The starting design is a 70-residue minibinder, largely two helices followed by an acidic tail, modelled against a sequence from bacterial inosine-5'-monophosphate dehydrogenase.

Target sequence: MMVSDILAKKGSEVATIDSSKKVSNAIRLLHDKHIGALIVTDNEQNIAGIITERDILHMYAEKSSAAENMYVKDIMTPSDKLIVGDENNDLEYVMTVMSENRIRHLPIIRERGKIAGIISIGDVIKALLKNAEHERKMLSDYIEGKYPA

Starting design: MKKKYISKEELEAFDRAFDRFFDLLDLLVRGKISIDEFLRLSRPYLAIFAEYAKEFGIDFDDFDDDDDDE

The predicted pose of the binder on its target:
């Protein structure tokens, strides 16, 4: 299974936020869209970084109510430290990258650095579940003589 | 949103579940456990992630969605 297959099921829309926005704006956007990460953009619409729900949780634990007055650029993972994938990566590669870096969200870049989407650990889990169920059914049908010739 | 703050103890519990989940993913990637074993063993940790997201008003790409694209 390829990253491009997963992105095709999710659709092409990528949620973004300007780096100059407050963290409270990011929280509202994450909540309203039911997502765990936003691509952060600068005033020229270039990728400035990524901000995740875990970044926000850690910030709240450390800063309490002061957290709401912080800016996205203050807590995001900046683009020079950003780990990214490619549409042509397969699921095994994505799992390896996520495991080695302990990340739940992997931004996907296509030609010319254009954002293609974000793969989440939830997307990986759903893909694994579908593969496991498919393999189990194929083996069951073979054993029971239901396999068509 | 039901909670706007997280205690140190709650964050530590979340981070422990996070670490245990990724320990399992590493075992899967290295071929030490099967996909079926990974899915079974990781289920409690995925449930913890979903519960924390709901309690703090931050919605993950969660695993309790009934239909995605049916």

The binder's first helix lays L11, F14, F18, F22, L25 and V29 across the target, from L57 and A61 at one end to M95 and T96 at the other. Along the way, binder D15, D19 and D23 form salt bridges with target R54 and R102. The second helix rests I35, F38 and L39 against the target helix carrying I125, L128 and L129, and the following loop approaches target H34 and E53. All structures and outcomes here are computational predictions, and none has been measured. Each round alters the working design, meaning the best binder so far.

In the first round, F22W ranks worse than the starting design. Tryptophan meets the same target residues as phenylalanine (M98, S99, R102, I103 and R104), but farther along the helix, binder F14 and F18 lose touch with target R54, and binder D15 loses its hydrogen bond to target H58. The larger ring may displace the helix, a cost that new contacts at binder Y5 and F60 do not appear to repay. Phenylalanine stays.

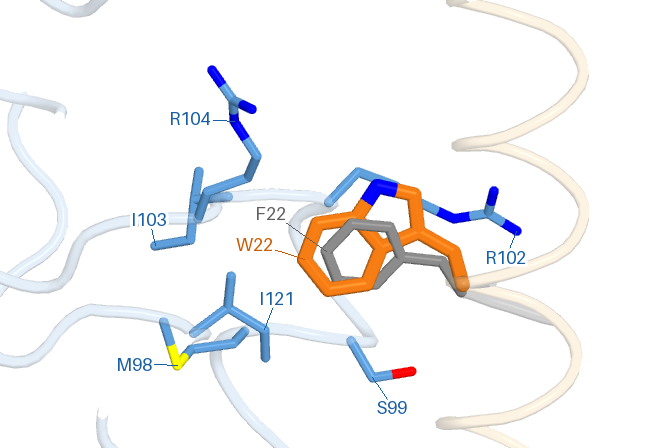
F22W beside target M98, S99 and R102 to R104, with the old side chain gray, the new one orange and the target's residues blue. Throughout, dashed lines are the polar contacts of just the one model drawn; the text counts only contacts that most of the models share.

Round two, D19E/F21M, leaves predicted binding about the same. Glutamate preserves both the salt bridge and the backbone hydrogen bond to target R102, while the flexible methionine reaches target I125 as well as I121. Binder D15 gains a salt bridge to target R104, but binder F14 and F18 give up packing on target R54. Gains and losses may cancel, and neither substitution is kept.

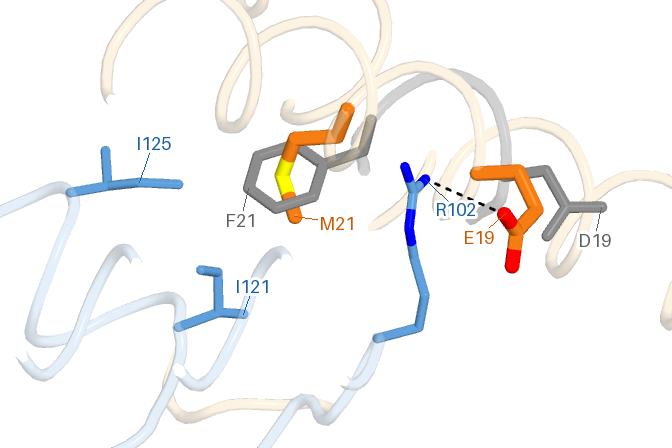
F21M and D19E with target R102, I121 and I125.

With F21Y/L39M in round three, the modelled interface is essentially unchanged. Tyrosine lies against target I121 just as phenylalanine does. Methionine, on the second helix, holds target L129 but lets go of L128, while neighboring binder I35 picks up target I125 and L129. The hydrophobic contact seems to be redistributed, and the starting design stands.

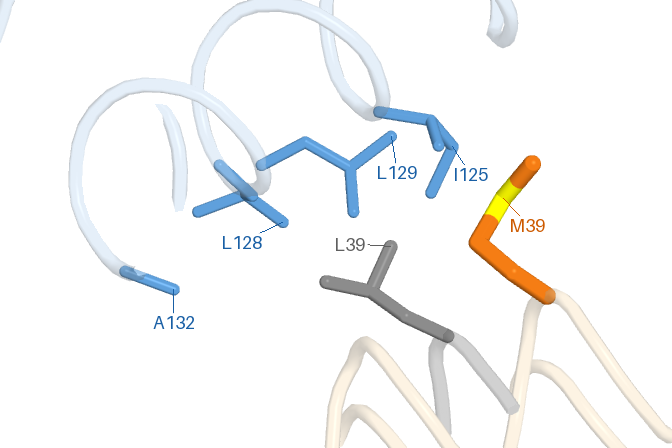
L39M near target I125, L128, L129 and A132.

Round four introduces F14W/F38V, which ranks far worse. Binder F14 ordinarily rests on target R54 and L57, and binder F38 on target I125 and L128. The variant has no reliable placement on the target, so its new contacts cannot be read. Crowding by tryptophan and a gap left by the small valine are both plausible, but the pair cannot distinguish them. Both are discarded.

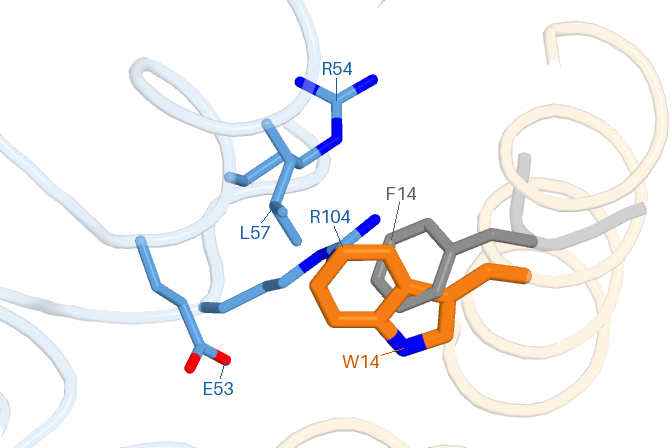
F14W among target E53, R54, L57 and R104.

D15P, in round five, is predicted to destabilize the complex severely and is not kept. The aspartate forms a salt bridge with target R54 and a hydrogen bond with H58, whereas the proline variant cannot be positioned with confidence. Proline can make neither side-chain interaction, and it lacks the amide hydrogen that a mid-helix residue needs. The damage could therefore involve the helix itself as well as its polar contacts.

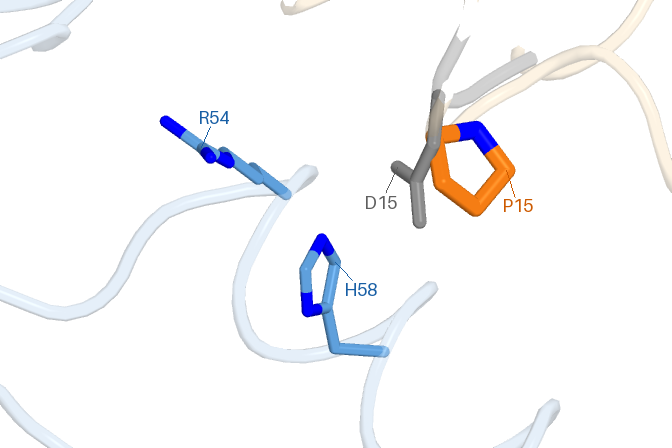
D15P next to target R54 and H58.

Round six tests I6L/D68E, with no appreciable change in rank. In the binder's opening loop, leucine touches target L57 in place of the Y60 and A61 contacted by isoleucine, and binder Y5 takes up target Y60. Neither acid at tail position 68 engages the target consistently. One hydrophobic arrangement apparently substitutes for another, and the working design is left alone.

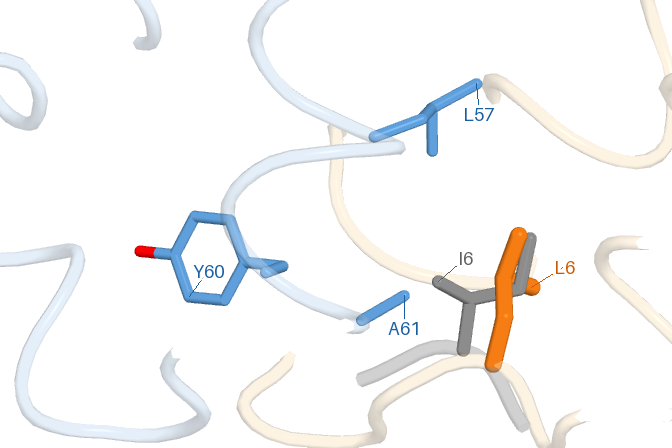
I6L with target L57, Y60 and A61.

In round seven, I35Q/L39K is predicted to bind much worse. Binder I35 and L39 together cover target L128 and L129, and with glutamine and lysine in their place no dependable bound arrangement emerges. Polar and charged groups are poor partners for leucine side chains, which probably explains the result, although the share of each substitution is unknown. The hydrophobic pair remains.

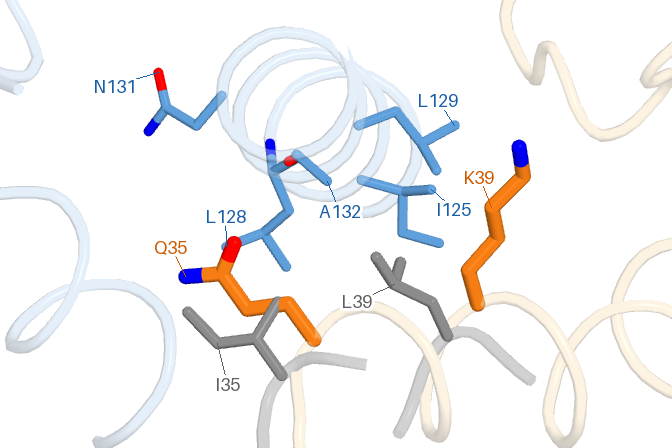
I35Q and L39K facing target I125, L128, L129, N131 and A132.

Round eight applies F21Y alone, and the modelled interface improves. The ring still contacts target I121, and no hydrogen bond to the target appears for the new hydroxyl. The differences lie elsewhere: binder F22 trades target M98 for I121, and binder I35 adds target L129. Tyrosine may help by adjusting how the helices sit, though the contacts do not establish this. The comparison with round three suggests that L39M offset the benefit there. F21Y enters the working design.

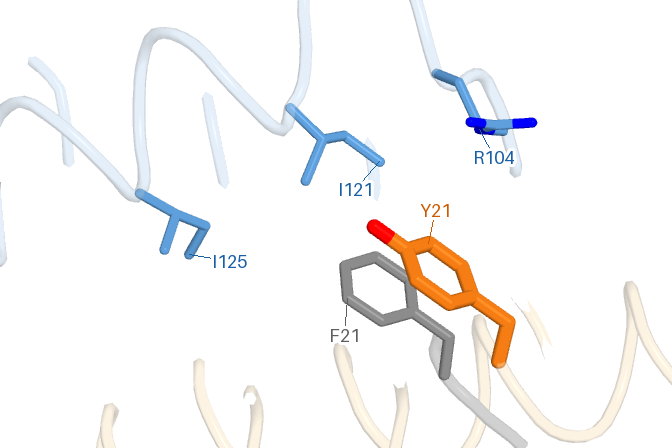
F21Y near target R104, I121 and I125.

The ninth round, F18L/F60Y, is predicted to stabilize the complex further. Leucine keeps the first helix against target R54 and R104 but no longer reaches R102. In the binder's loop, F60 has by now settled against target I35, G36, E53 and R104. Tyrosine exchanges the R104 contact for H34 and H105, hydrogen-bonding to the latter, and the neighboring binder G57 and D59 gain backbone hydrogen bonds to target H31. A ring with a polar tip seems well suited to this histidine-rich patch, but its contribution is not separated from the leucine's. Both are carried forward.

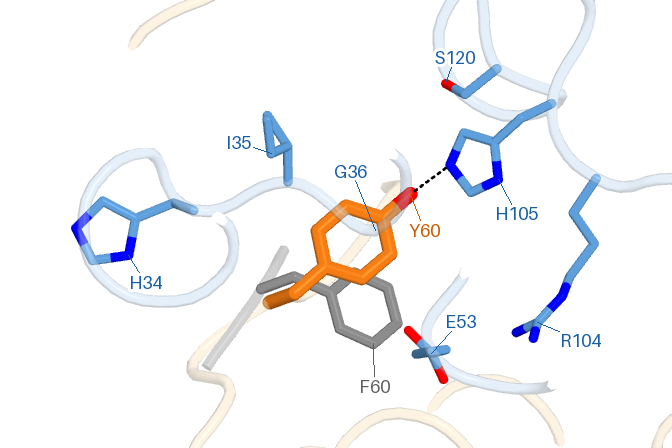
F60Y among target H34, I35, G36, E53, R104, H105 and S120.

F14Y, in round ten, ranks about level with the working design. Tyrosine retains the packing on target R54 and L57 and adds a hydrogen bond to E53, while binder G57 loses its bond to target H31. A new hydrogen bond need not bring a net gain, perhaps because its partners must give up water to form it. F14 is retained.

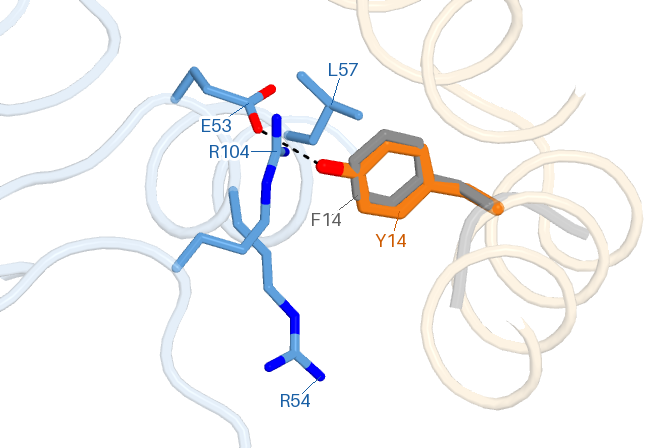
F14Y beside target E53, R54, L57 and R104.

Round eleven brings F38E/D59L, and the modelled interface deteriorates sharply. Binder F38 loses its hold on target I125, with the glutamate only grazing L128. Binder D59 had backbone hydrogen bonds to target H31 and H34, whereas leucine merely brushes E53. The whole binder shifts, pulling its I6 and L11 away from target A61. Placing a charge against a hydrophobic helix and a hydrophobic group in a polar loop could each be harmful, and neither is adopted.

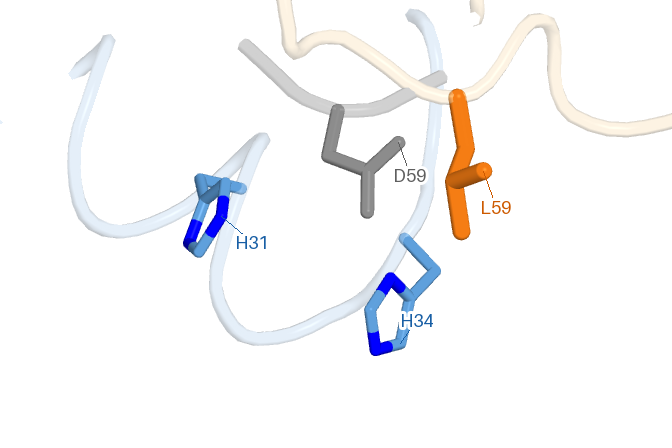
D59L near target H31 and H34.

In round twelve, V29A/D65I is expected to hurt binding. Alanine, late in the first helix, still touches target M95 but falls short of T96. In the tail, isoleucine contacts target L129 in place of the aspartate's salt bridge to K126. Binder D19 and G57 also lose backbone hydrogen bonds to target R102 and H31, respectively. Thinner packing or lost polar contacts could be responsible, and the pair is dropped.

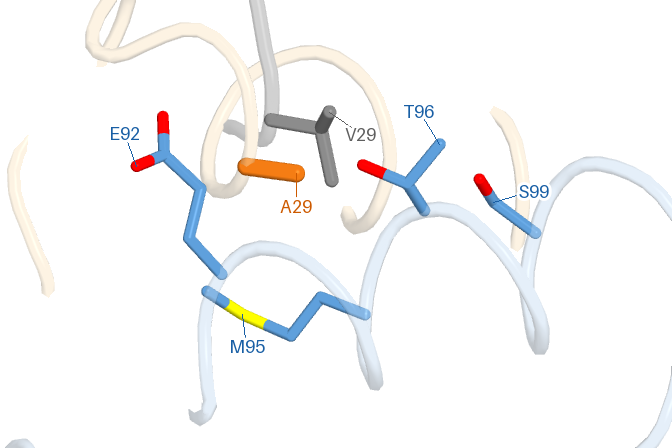
V29A with target E92, M95, T96 and S99.

Round thirteen, D26G, makes little difference to the ranking. Aspartate and glycine alike only skim target S99, so removing the side chain sacrifices almost no contact. This first-helix position appears peripheral, tolerating even a residue that generally weakens helices. D26 stays.

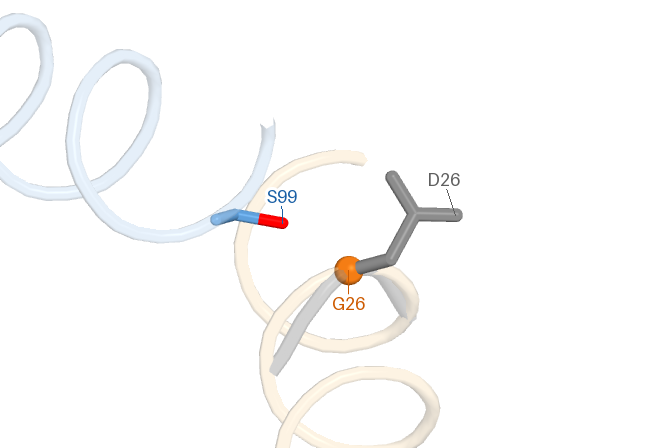
D26G next to target S99.

For L25R/L28I, in round fourteen, predicted binding is far worse. Binder L25 normally sits among target M95, S99 and I121, with binder L28 also on M95, but the variant yields no trustworthy complex. Forcing a charged arginine into this largely nonpolar site is the likelier cause, although the β-branched isoleucine may also fit the helix less well. Both leucines remain.

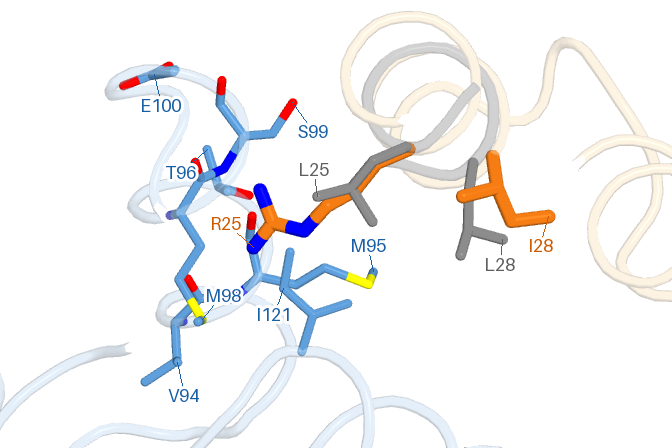
L25R and L28I, laid onto the earlier design's pose, near target M95, M98, S99 and I121.

D23E ranks worse in round fifteen. The aspartate forms a salt bridge with target R102, which glutamate scarcely contacts, and binder D19 loses its backbone hydrogen bond to the same arginine. Since the charge is unchanged, the extra methylene presumably puts the carboxylate in the wrong place. The shorter acid is kept.

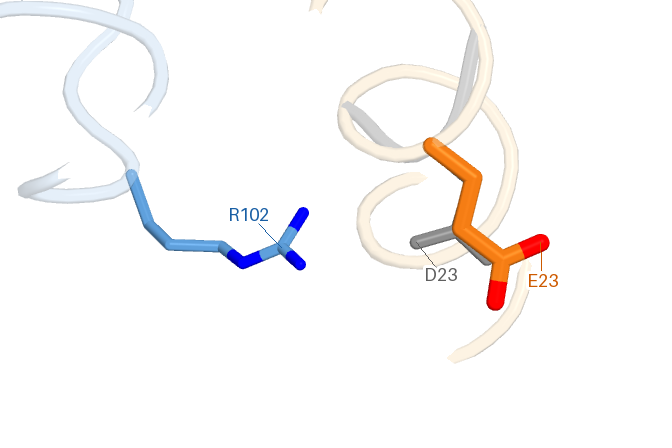
D23E beside target R102.

Round sixteen combines L11E/F14N and is predicted to destabilize the complex greatly. Binder L11 lies on target L57, H58 and A61, and binder F14 on target R54 and L57. With both made polar, the binder finds no convincing position. The probable cause is the loss of nonpolar cover over target L57, though neither substitution is tested alone. The working design is unchanged.

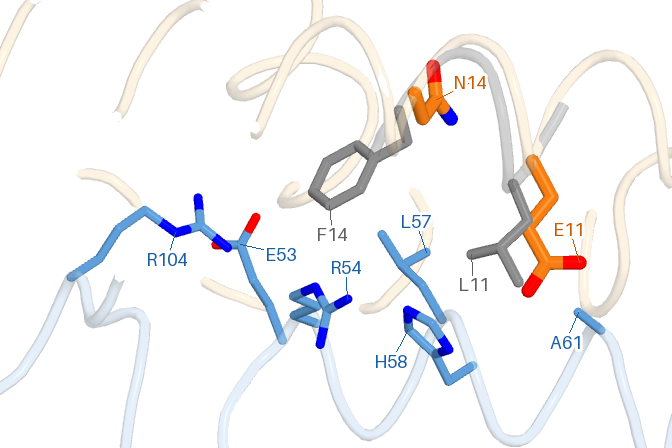
L11E and F14N, laid onto the earlier design's pose, near target R54, L57, H58 and A61.

In round seventeen, F56V/D61E is predicted to bind better. At the end of the second helix, valine keeps phenylalanine's contacts with target L57 and Y60 and adds I56, so the smaller side chain may nestle closer to the target helix. Neither acid at loop position 61 makes lasting contact, although an indirect effect remains possible. The gain comes even as binder D65 loses its salt bridge to target K126, suggesting that this bridge is dispensable. Both substitutions join the working design.

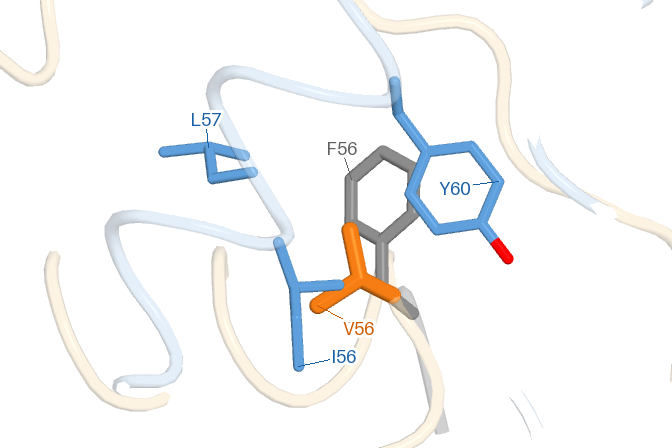
F56V against target I56, L57 and Y60.

Round eighteen, I58L, leaves the modelled interface about as favorable as before. In the binder's loop, leucine adds target I27 and I56 to the L30 and E53 contacts of isoleucine. However, binder D59 loses its backbone hydrogen bond to target H31, and binder Y60 loses contact with target E53. Broader packing seems to come at the neighbors' expense, and I58 is retained.

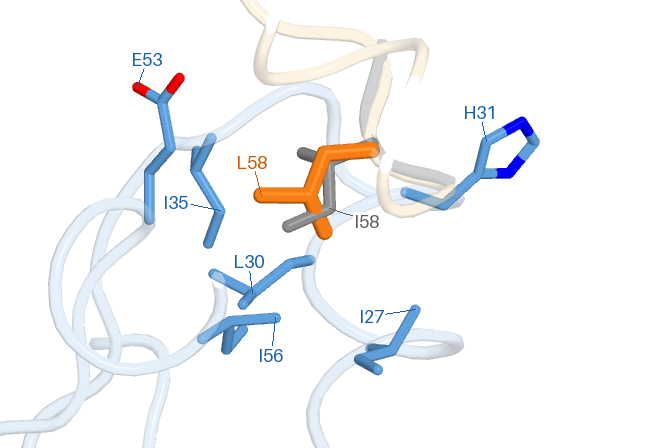
I58L among target I27, L30, H31, I35, E53 and I56.

With I6V/Y52L in round nineteen, the ranking again holds steady. Valine keeps target Y60 and A61 but does not reach L57, which binder position 52 on the second helix contacts as either tyrosine or leucine. Smaller hydrophobic residues appear adequate at these sites without offering an advantage, so the pair is not taken up.

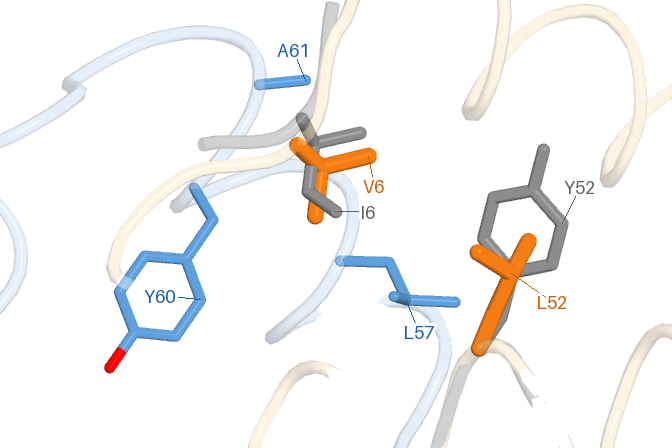
I6V and Y52L with target L57, Y60 and A61.

The best design overall is the one from round seventeen, carrying F18L/F21Y/F56V/F60Y/D61E. It ranks far better than the start, and its interface is predicted with confidence.

Final design: MKKKYISKEELEAFDRALDRYFDLLDLLVRGKISIDEFLRLSRPYLAIFAEYAKEVGIDYEDFDDDDDDE

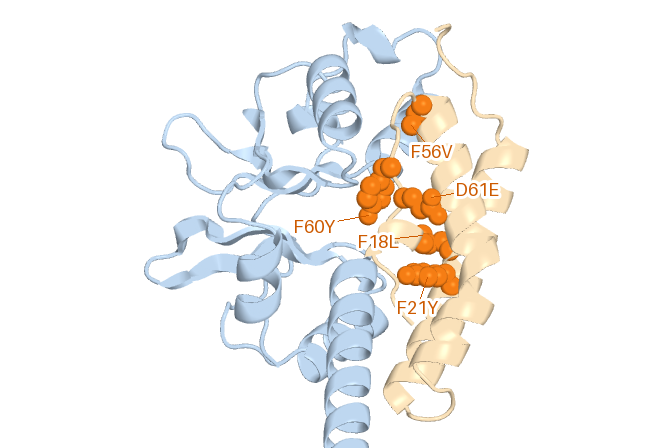
The whole final complex, with the target pale blue, the binder pale orange and the side chains that differ from the start as orange spheres.

The predictions favor a binder that covers three largely hydrophobic patches on this target. Binder L11 and F14, joined by I6, Y52 and a compact V56, surround target L57. Binder Y21, F22, L25, L28 and V29 span the surface from target M95 to R104 and I121, with tyrosine preferred to phenylalanine at 21 and phenylalanine to tryptophan at 22. Binder I35, F38 and L39 cover target I125, L128 and L129.

Around these patches, the models favor precisely placed polar groups: binder D15 against target R54 and H58, and the short acid D23 against target R102. They also favor a loop in which binder D59 hydrogen-bonds to target H31 and H34 and binder Y60 to target H105, the tyrosine being supported only together with leucine at binder position 18. Binder positions 6, 26, 52 and 58 show some latitude. The predictions argue against proline within the first helix and, on the evidence of paired substitutions, against polar or charged side chains on the hydrophobic patches. Extra bulk or an extra contact is not expected to help if it loosens the neighboring interactions.